# Reading a nanobody interface with a bacterial NTF2 family protein

The target, a bacterial nuclear transport factor 2 (NTF2) family protein: MKMTYDEFAAWIDEYFEVFNKYGQDPDEIHRMDKYFSKDVVYNPYIAYVGKVEGRENWYKVLTSHPSGIERLTPEHLVIDERQQVFVAQIRTDIIDRDTQELLLTKRYLCRYPLVEEEGAMKIARLDFFWEILPTGALEIDDVFERDWKKNPDGPQRLES

The starting binder, a nanobody (VHH): QLQLVESGGGLVQAGGSMRLSCAASGTSKVGPDGWHRQAPGKQRELVAKIFFLVEIYDDSVKGRFTISRDNTKNTVYLQMNSLKVEDTAVYYCAALDMSRNFLVYWGQGTQVTVSS

Predicted starting complex, target first:
């Protein structure tokens, strides 16, 4: 059911805590089912990319880069309890799983509308707005490339 | 200097199939990852994209088109089945480079014509 402001704030704190523990672990990502609608839509707001539809596809995005661990720190929150929507300015630190080296720090602004599903409030959409780094700086595609080029779960290869 | 070259277009009967290929050449850390199309008098529109290893399709092609990628050949493919006259367009291969301020590289395009 709709959350009060204080309940919503606590829910958001829990969401980020649980995400940072389990949200990229393919064996544990089911723990995120408490927070994401089955029909969640991830919109990266990149021209010519489109949207990722459905919780299963969203989880494929989250687990697509096992060598680069994302640590999310919500720096600022705007909570609309009447509409059950929050916006977070998120500092994302990407850390090499093996070496623990900090590879990249990047900020996002993400809008999270919630929907009631199965008696609980869940994230219906993630509307991501990305920090633009200087041309030539390391970016997300650079630090995740190692995983993406070797991932056996990549798109099916057609016979050439 | 990334160069994208599409191949595989042409004339096909409605209900038929066709496979497009797009190979990248030159020196670049990014490869082709998507297909768009433009019919006469219309804006270029997304057909299919691979993003974070997830396949994204326009609703008009879901279940009929399949995107795939061969990273060892720096090549992306579009398998088009159950083709309709409405699929007639110039098809463009694309590559997104986030490190260059989200620059999109485009191929020259290949014509696909579906006859009834």
């Amino acid at each position: 059911m709709k959350m009060t402001y204080d309940e919503f704030a606590a829910w958001i704190d829990e969401y980020f805590e649980v995400f940072n523990k389990y949200g990229q672990d393919p064996d544990e990502i089911h723990r995120m089912d408490k927070y994401f609608s089955k029909d969640v839509v991830y919109n990266p707001y990149i021209a010519y990319v489109g949207k990722v539809e459905g919780r299963e596809n969203w989880y494929k995005v989250l687990t697509s880069h096992p060598s680069g661990i994302e640590r999310l720190t919500p720096e600022h929150l705007v909570i609309d309890e009447r509409q059950q929507v929050f916006v977070a300015q998120i500092r994302t630190d990407i850390i090499d799983r093996d070496t623990q080296e900090l590879l990249l720090t990047k900020r996002y602004l993400c809008r999270y509308p919630l929907v009631e599903e199965e008696g609980a409030m869940k994230i219906a959409r993630l509307d991501f707005f990305w920090e633009i780094l200087p041309t030539g700086a390391l970016e997300i595609d650079d630090v995740f490339e190692r995983d993406w080029k070797k991932n056996p779960d990549g798109p099916q290869r057609l016979e050439s | 200097q990334l160069q994208l070259v599409e191949s595989g277009g042409g004339l096909v009967q409605a209900g038929g199939s066709m496979r497009l290929s797009c190979a990248a050449s030159g020196t670049s850390k990014v490869g082709p990852d998507g297909w768009h199309r433009q019919a006469p008098g219309k804006q270029r529109e997304l057909v299919a994209k691979i993003f974070f290893l997830v396949e994204i399709y326009d609703d008009s092609v879901k279940g009929r088109f399949t995107i795939s990628r061969d990273n060892t050949k720096n090549t992306v493919y579009l398998q088009m089945n159950s083709l309709k006259v409405e699929d007639t367009a110039v098809y463009y291969c694309a590559a997104l480079d986030m490190s260059r301020n989200f620059l999109v590289y485009w191929g020259q395009g290949t014509q696909v014509t579906v006859s009834s």

The site includes a target loop carrying Ile46, Tyr48 and Val49, a helix around Val61, and a region where Trp130 and Ile140 lie among acidic residues. The nanobody meets it mainly through CDR2, CDR3 and nearby framework. Numbering is sequential along each chain, without an antibody scheme.

All structures and binding outcomes here are computed rather than measured. Each step makes a change to the incumbent, the best design so far, and is compared with it.

## F102Q

Binder Phe102, in CDR3, rests against target Ile46, Trp130 and Ile132. Does binding survive F102Q intact?

No, it is predicted to weaken, and the starting design remains the incumbent. Gln102 reaches only target Ile46. A polar amide is probably a poor substitute for an aromatic ring on this hydrophobic patch.

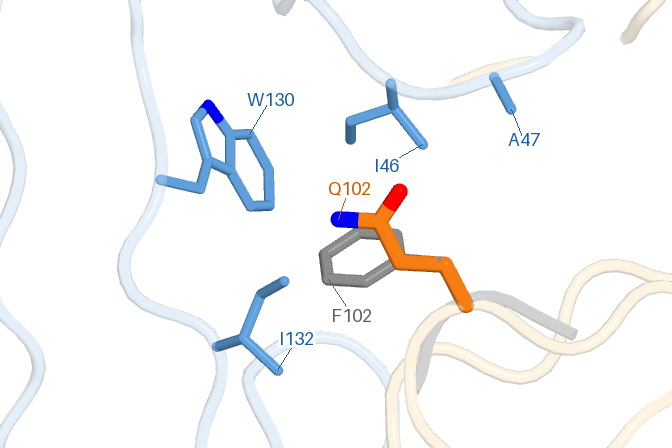
F102Q beside target Ile46, Trp130 and Ile132, with the old side chain in gray, the new one in orange and target residues in blue. These views use one predicted model apiece and draw its polar contacts as dashes; some don't hold up in repeat predictions, and the text doesn't count them.

## S99V

In CDR3, binder Ser99 touches target Glu139 and forms a backbone-to-backbone hydrogen bond with target Gly136. After S99V, does binding go down?

Yes, predicted binding falls sharply, so serine stays. The variant has no reliably modelled pose, leaving no contacts to explain the loss. One possibility is that branched valine does not fit where the two backbones come so close.

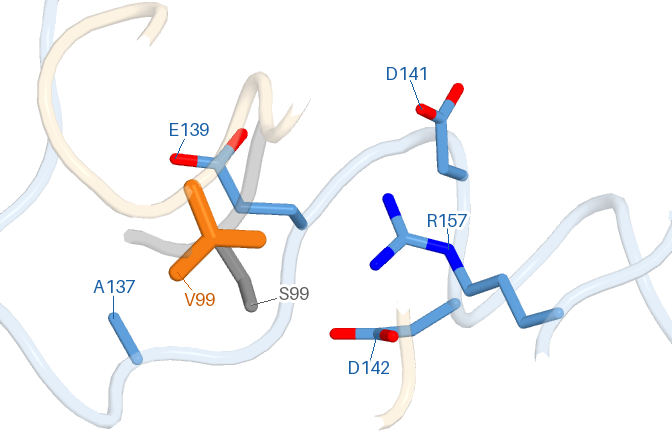
S99V with target Ala137, Glu139 and Asp141.

## F52G

Binder Phe52, in CDR2, lies among target Val61, His65, Ile140, Phe144 and Trp148. Is the F52G variant predicted to be the better binder?

No, it is predicted to be worse and is set aside. Gly52 only grazes target Trp148, while binder Phe51 gains target Val61 but loses Pro44 and Ile46. Removing the ring likely empties a hydrophobic pocket and unsettles the neighboring packing.

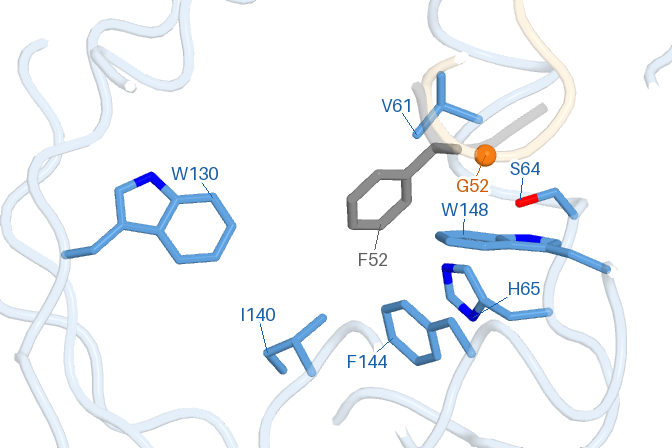
F52G with target Val61, His65, Ile140, Phe144 and Trp148.

## I50S

Binder Ile50 is also in CDR2 but makes no consistent contact with the target. If you introduce I50S, does binding drop?

No, it is expected to hold about steady, and the incumbent stays. Ser50 has no lasting target contact either, although binder Phe51 loses touch with target Tyr42. The side chain at position 50 seems to contribute little to the interface.

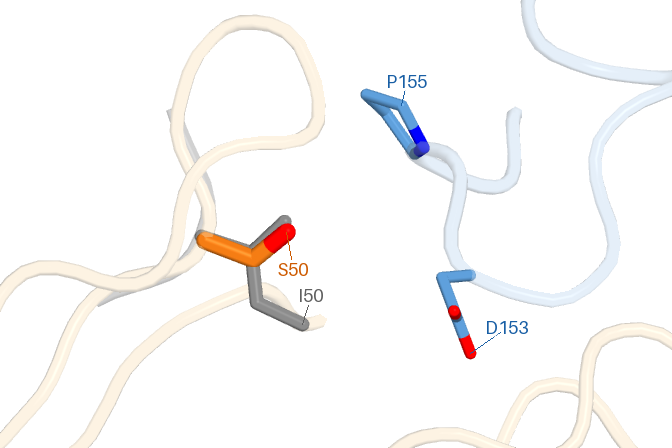
I50S with target Asp153 and Pro155.

## M98W

Binder Met98, in CDR3, contacts target Trp130, Glu139, Ile140 and Asp141, with a backbone hydrogen bond to Asp141. Suppose someone swaps in M98W. Would that be an upgrade?

Yes, it is a predicted upgrade, and this variant becomes the incumbent. Trp98 keeps those packing partners and adds target Ile46, though the hydrogen bond goes and binder Phe102 loses target Ile132. The broad indole may cover the nonpolar surface well enough to outweigh these losses.

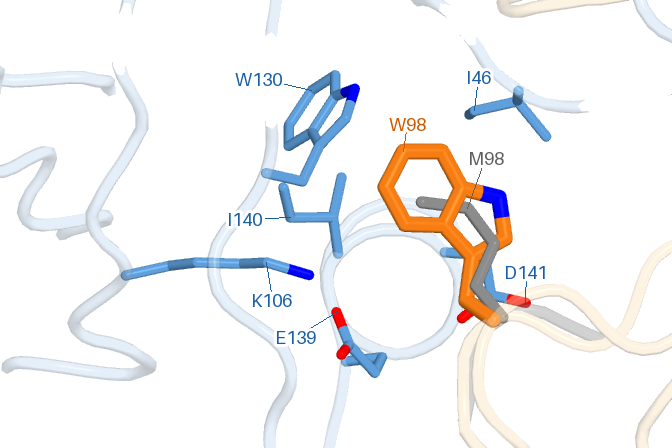
M98W with target Ile46, Trp130, Glu139, Ile140 and Asp141.

## F51L

The ring of binder Phe51, in CDR2, meets target Tyr42, Pro44, Ile46 and Val49. Does binding come through F51L intact?

No, modelled binding weakens, so Phe51 is kept. Leu51 holds on to target Val49 alone, and binder Phe52 loses target His65 and Ile140. Leucine is hydrophobic too, but apparently lacks the reach and flat face to span this stretch.

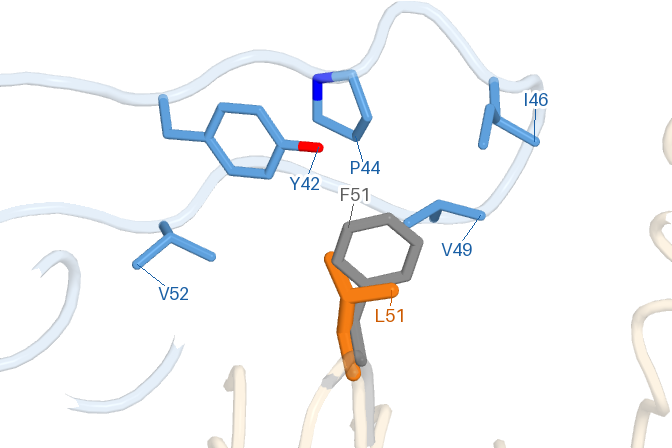
F51L with target Tyr42, Pro44, Ile46 and Val49.

## F52L

In the incumbent, binder Phe52 of CDR2 sits against target Val61, His65, Ile140 and Phe144. Is binding lower after F52L?

Yes, it is computed to be lower, and the change is dropped. Leu52 gives up that packing and makes a backbone hydrogen bond to target Ser64. Elsewhere, binder Leu53 and Glu55 gain backbone hydrogen bonds with target Gln156, and binder Arg69 forms a salt bridge with target Glu145. These gains seem not to compensate. Together with F52G, this suggests that the pocket favors a large aromatic group.

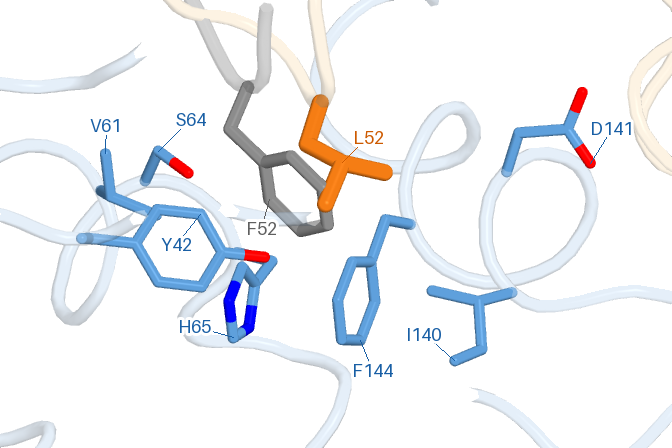
F52L with target Val61, Ser64, His65, Ile140 and Phe144.

## F102L

Binder Phe102 of CDR3 now touches target Ile46 and Trp130. Is the F102L variant predicted to bind better?

No, the prediction is worse, and Phe102 remains. Leu102 keeps target Ile46 but misses Trp130, just as glutamine does. Since both a polar and a nonpolar replacement fall short, the ring's contact with that tryptophan is probably what matters.

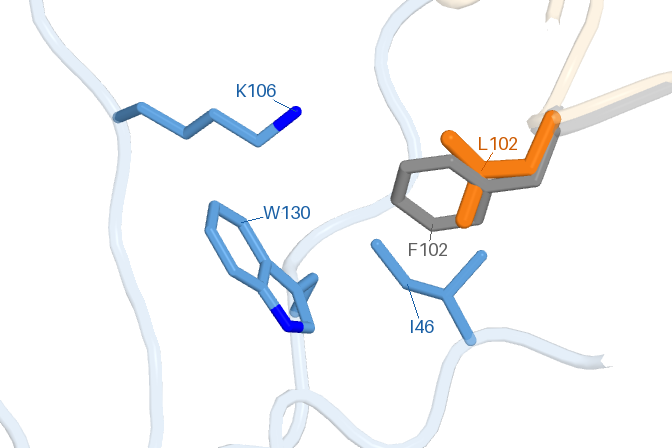
F102L with target Ile46, Lys106 and Trp130.

## V54I

Binder Val54, in CDR2, leans on the target helix at Asn57, Lys60 and Val61. If you introduce V54I, does binding go down?

Yes, it is predicted to drop, so valine stays. Ile54 retains target Lys60 and Val61 but loses Asn57. Binder Phe51 also loses target Tyr42, and binder Phe52 loses target Ile140. The extra carbon may nudge CDR2 out of a close fit.

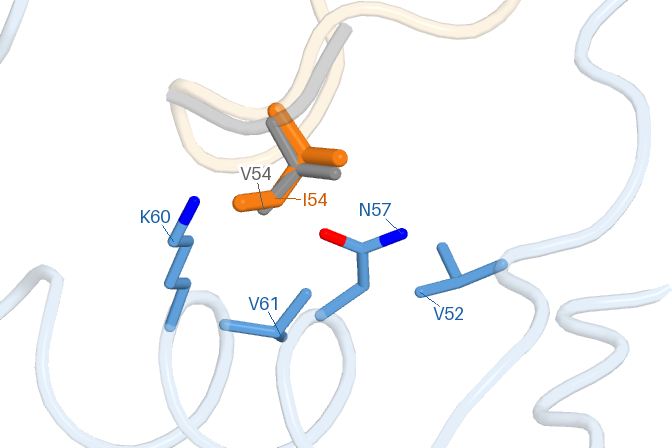
V54I with target Asn57, Lys60 and Val61.

## I56F

Binder Ile56, in CDR2, lies along target Gly50, Lys51 and Val52. Suppose I56F is swapped in. Is that an upgrade for binding?

No, it is a large predicted downgrade and is not carried forward. Phe56 touches the same residues, but binder His36 loses its hydrogen bond to the backbone of target Tyr48. Binder Phe51 and Phe52 lose target Tyr42 and Ile140, respectively. The bulky ring plausibly keeps its own contacts by displacing other parts of the interface.

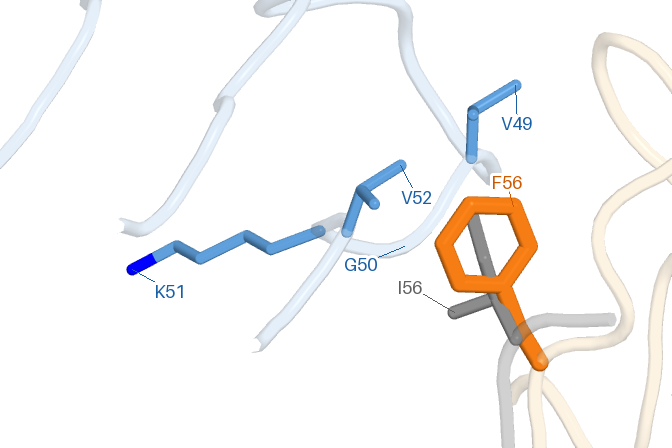
I56F with target Gly50, Lys51 and Val52.

## W98Y

Binder Trp98 of CDR3 covers target Ile46, Trp130, Glu139, Ile140 and Asp141. Does binding survive W98Y unharmed?

No, it is expected to weaken, and tryptophan stays. Tyr98 loses both target isoleucines, and the hydrogen bond from binder His36 to target Tyr48 disappears. Being aromatic seems insufficient here, perhaps because the smaller ring with its polar hydroxyl covers the hydrophobic residues less well.

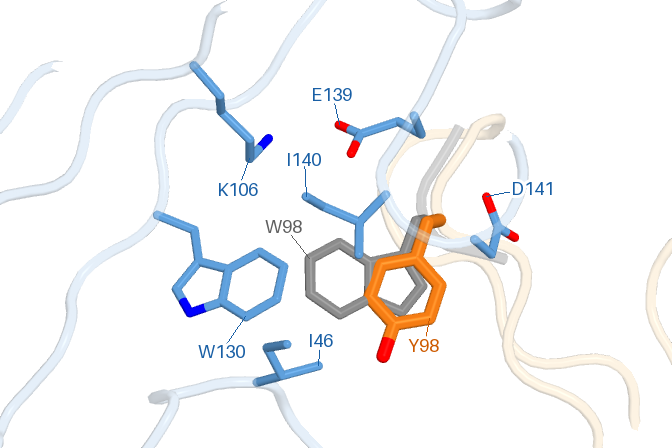
W98Y with target Ile46, Trp130, Glu139, Ile140 and Asp141.

## K49F

Binder Lys49, in CDR2, rests against target Val49. After K49F, does binding go down?

No, predicted binding goes up instead, and the design with both K49F and M98W becomes the incumbent. Binder Phe49 still touches only target Val49, and binder Trp98 loses target Ile46, so the contacts alone do not explain the gain. A nonpolar ring may suit the valine better than a charged side chain with no acidic target partner.

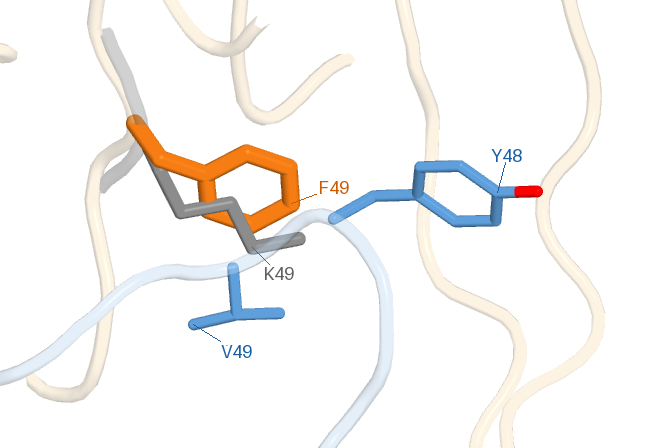
K49F with target Tyr48 and Val49.

## I56V

In this incumbent, binder Ile56 of CDR2 spans target Val49, Gly50, Lys51 and Val52. Is the I56V variant predicted to be the better binder?

No, it is predicted to be worse, so Ile56 is retained. Val56 keeps target Gly50 and Lys51 but reaches neither target valine. The missing carbon probably supplies useful hydrophobic contact.

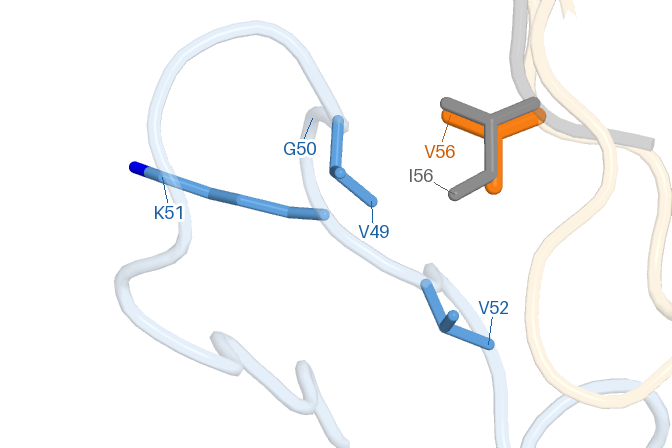
I56V with target Val49, Gly50, Lys51 and Val52.

## W98M

Binder Trp98 now contacts target Trp130, Glu139, Ile140 and Asp141. If you introduce W98M, restoring the original CDR3 residue while keeping binder Phe49, does binding drop?

No, computed binding stays about level, and the incumbent keeps Trp98. Met98 touches the same residues and recovers the backbone hydrogen bond to target Asp141. Tryptophan's earlier advantage appears to depend on context, possibly because its extra contact with target Ile46 is absent after K49F.

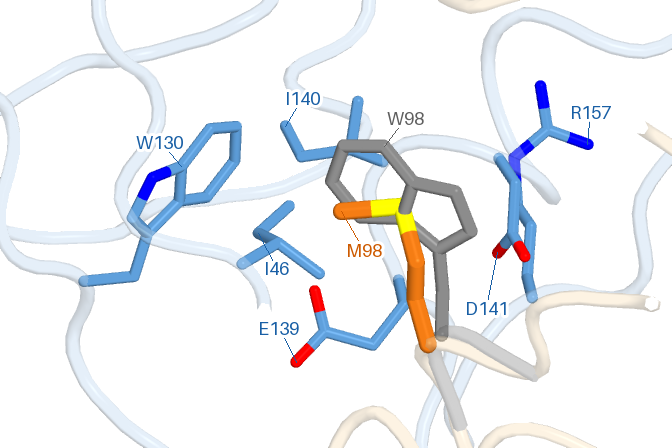
W98M with target Ile46, Trp130, Glu139, Ile140 and Asp141.

## I56A

Binder Ile56 of CDR2 still runs along the target loop from Val49 to Val52. Suppose someone swaps in I56A. Would binding be upgraded?

No, the prediction is a steep downgrade, and the incumbent stands. Ala56 merely brushes target Lys51, although binder Trp98 regains target Ile46. With valine worse, and both alanine and phenylalanine much worse, this position seems to need a closely matched size and shape.

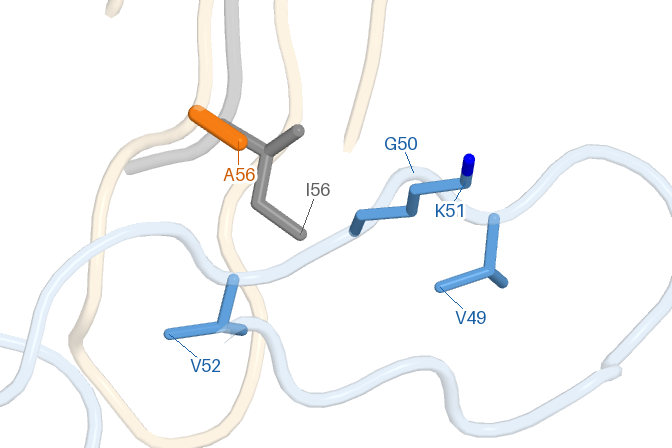
I56A with target Val49, Gly50, Lys51 and Val52.

## W98R

Binder Trp98 of CDR3 lies against target Trp130 and Ile140 and the acidic Glu139 and Asp141. Does binding survive W98R intact?

No, it is predicted to weaken greatly, so Trp98 stays. Arg98 touches target Asp141 and forms a salt bridge with it, but loses the other partners. Binder Ser99 also loses its backbone hydrogen bond with target Gly136. Despite the nearby acids, this spot appears to reward nonpolar coverage more than charge pairing.

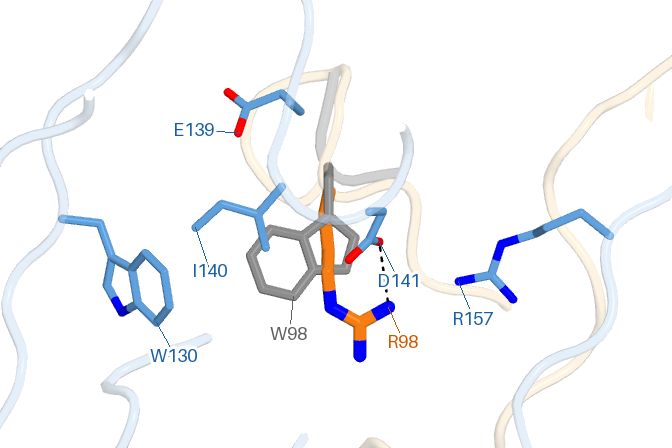
W98R with target Trp130, Glu139, Ile140 and Asp141.

## The final design and what this target wants

The best design overall carries K49F and M98W: QLQLVESGGGLVQAGGSMRLSCAASGTSKVGPDGWHRQAPGKQRELVAFIFFLVEIYDDSVKGRFTISRDNTKNTVYLQMNSLKVEDTAVYYCAALDWSRNFLVYWGQGTQVTVSS

It is predicted to bind far better than the starting nanobody, and its interface is modelled with confidence.

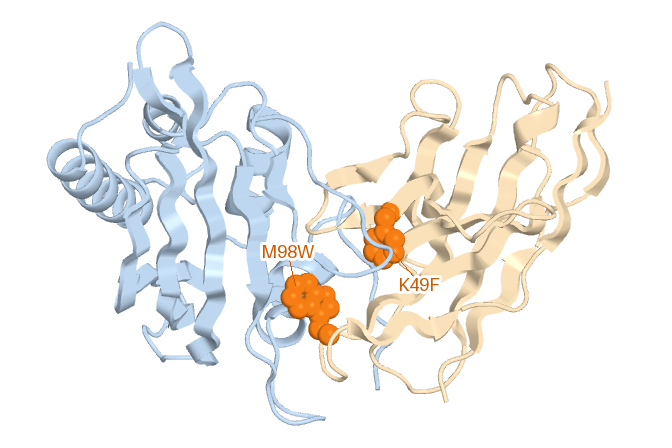
The final complex, with the target in pale blue, the binder in pale orange, and binder Phe49 and Trp98 as orange spheres.

The predictions favor a largely hydrophobic interface carried by CDR2 and CDR3. They prefer phenylalanine at binder position 49 against target Val49, at 51 across target Tyr42, Pro44 and Ile46, at 52 among target Val61, His65 and Phe144, and at 102 against target Ile46 and Trp130. Binder position 98 does best with a large nonpolar side chain that reaches both target Trp130 and Ile140. Tryptophan serves, and methionine is comparable once binder Phe49 is present.

Elsewhere the predictions favor a close fit: binder Val54 on the target helix, binder Ile56 along the target loop, and binder Ser99 where the backbone pairs with target Gly136. Binder position 50 tolerates serine. The predictions argue against trading the rings at binder positions 51, 52 and 102 for smaller side chains, enlarging 54, resizing 56 in either direction, placing valine at 99, or putting tyrosine or arginine at 98.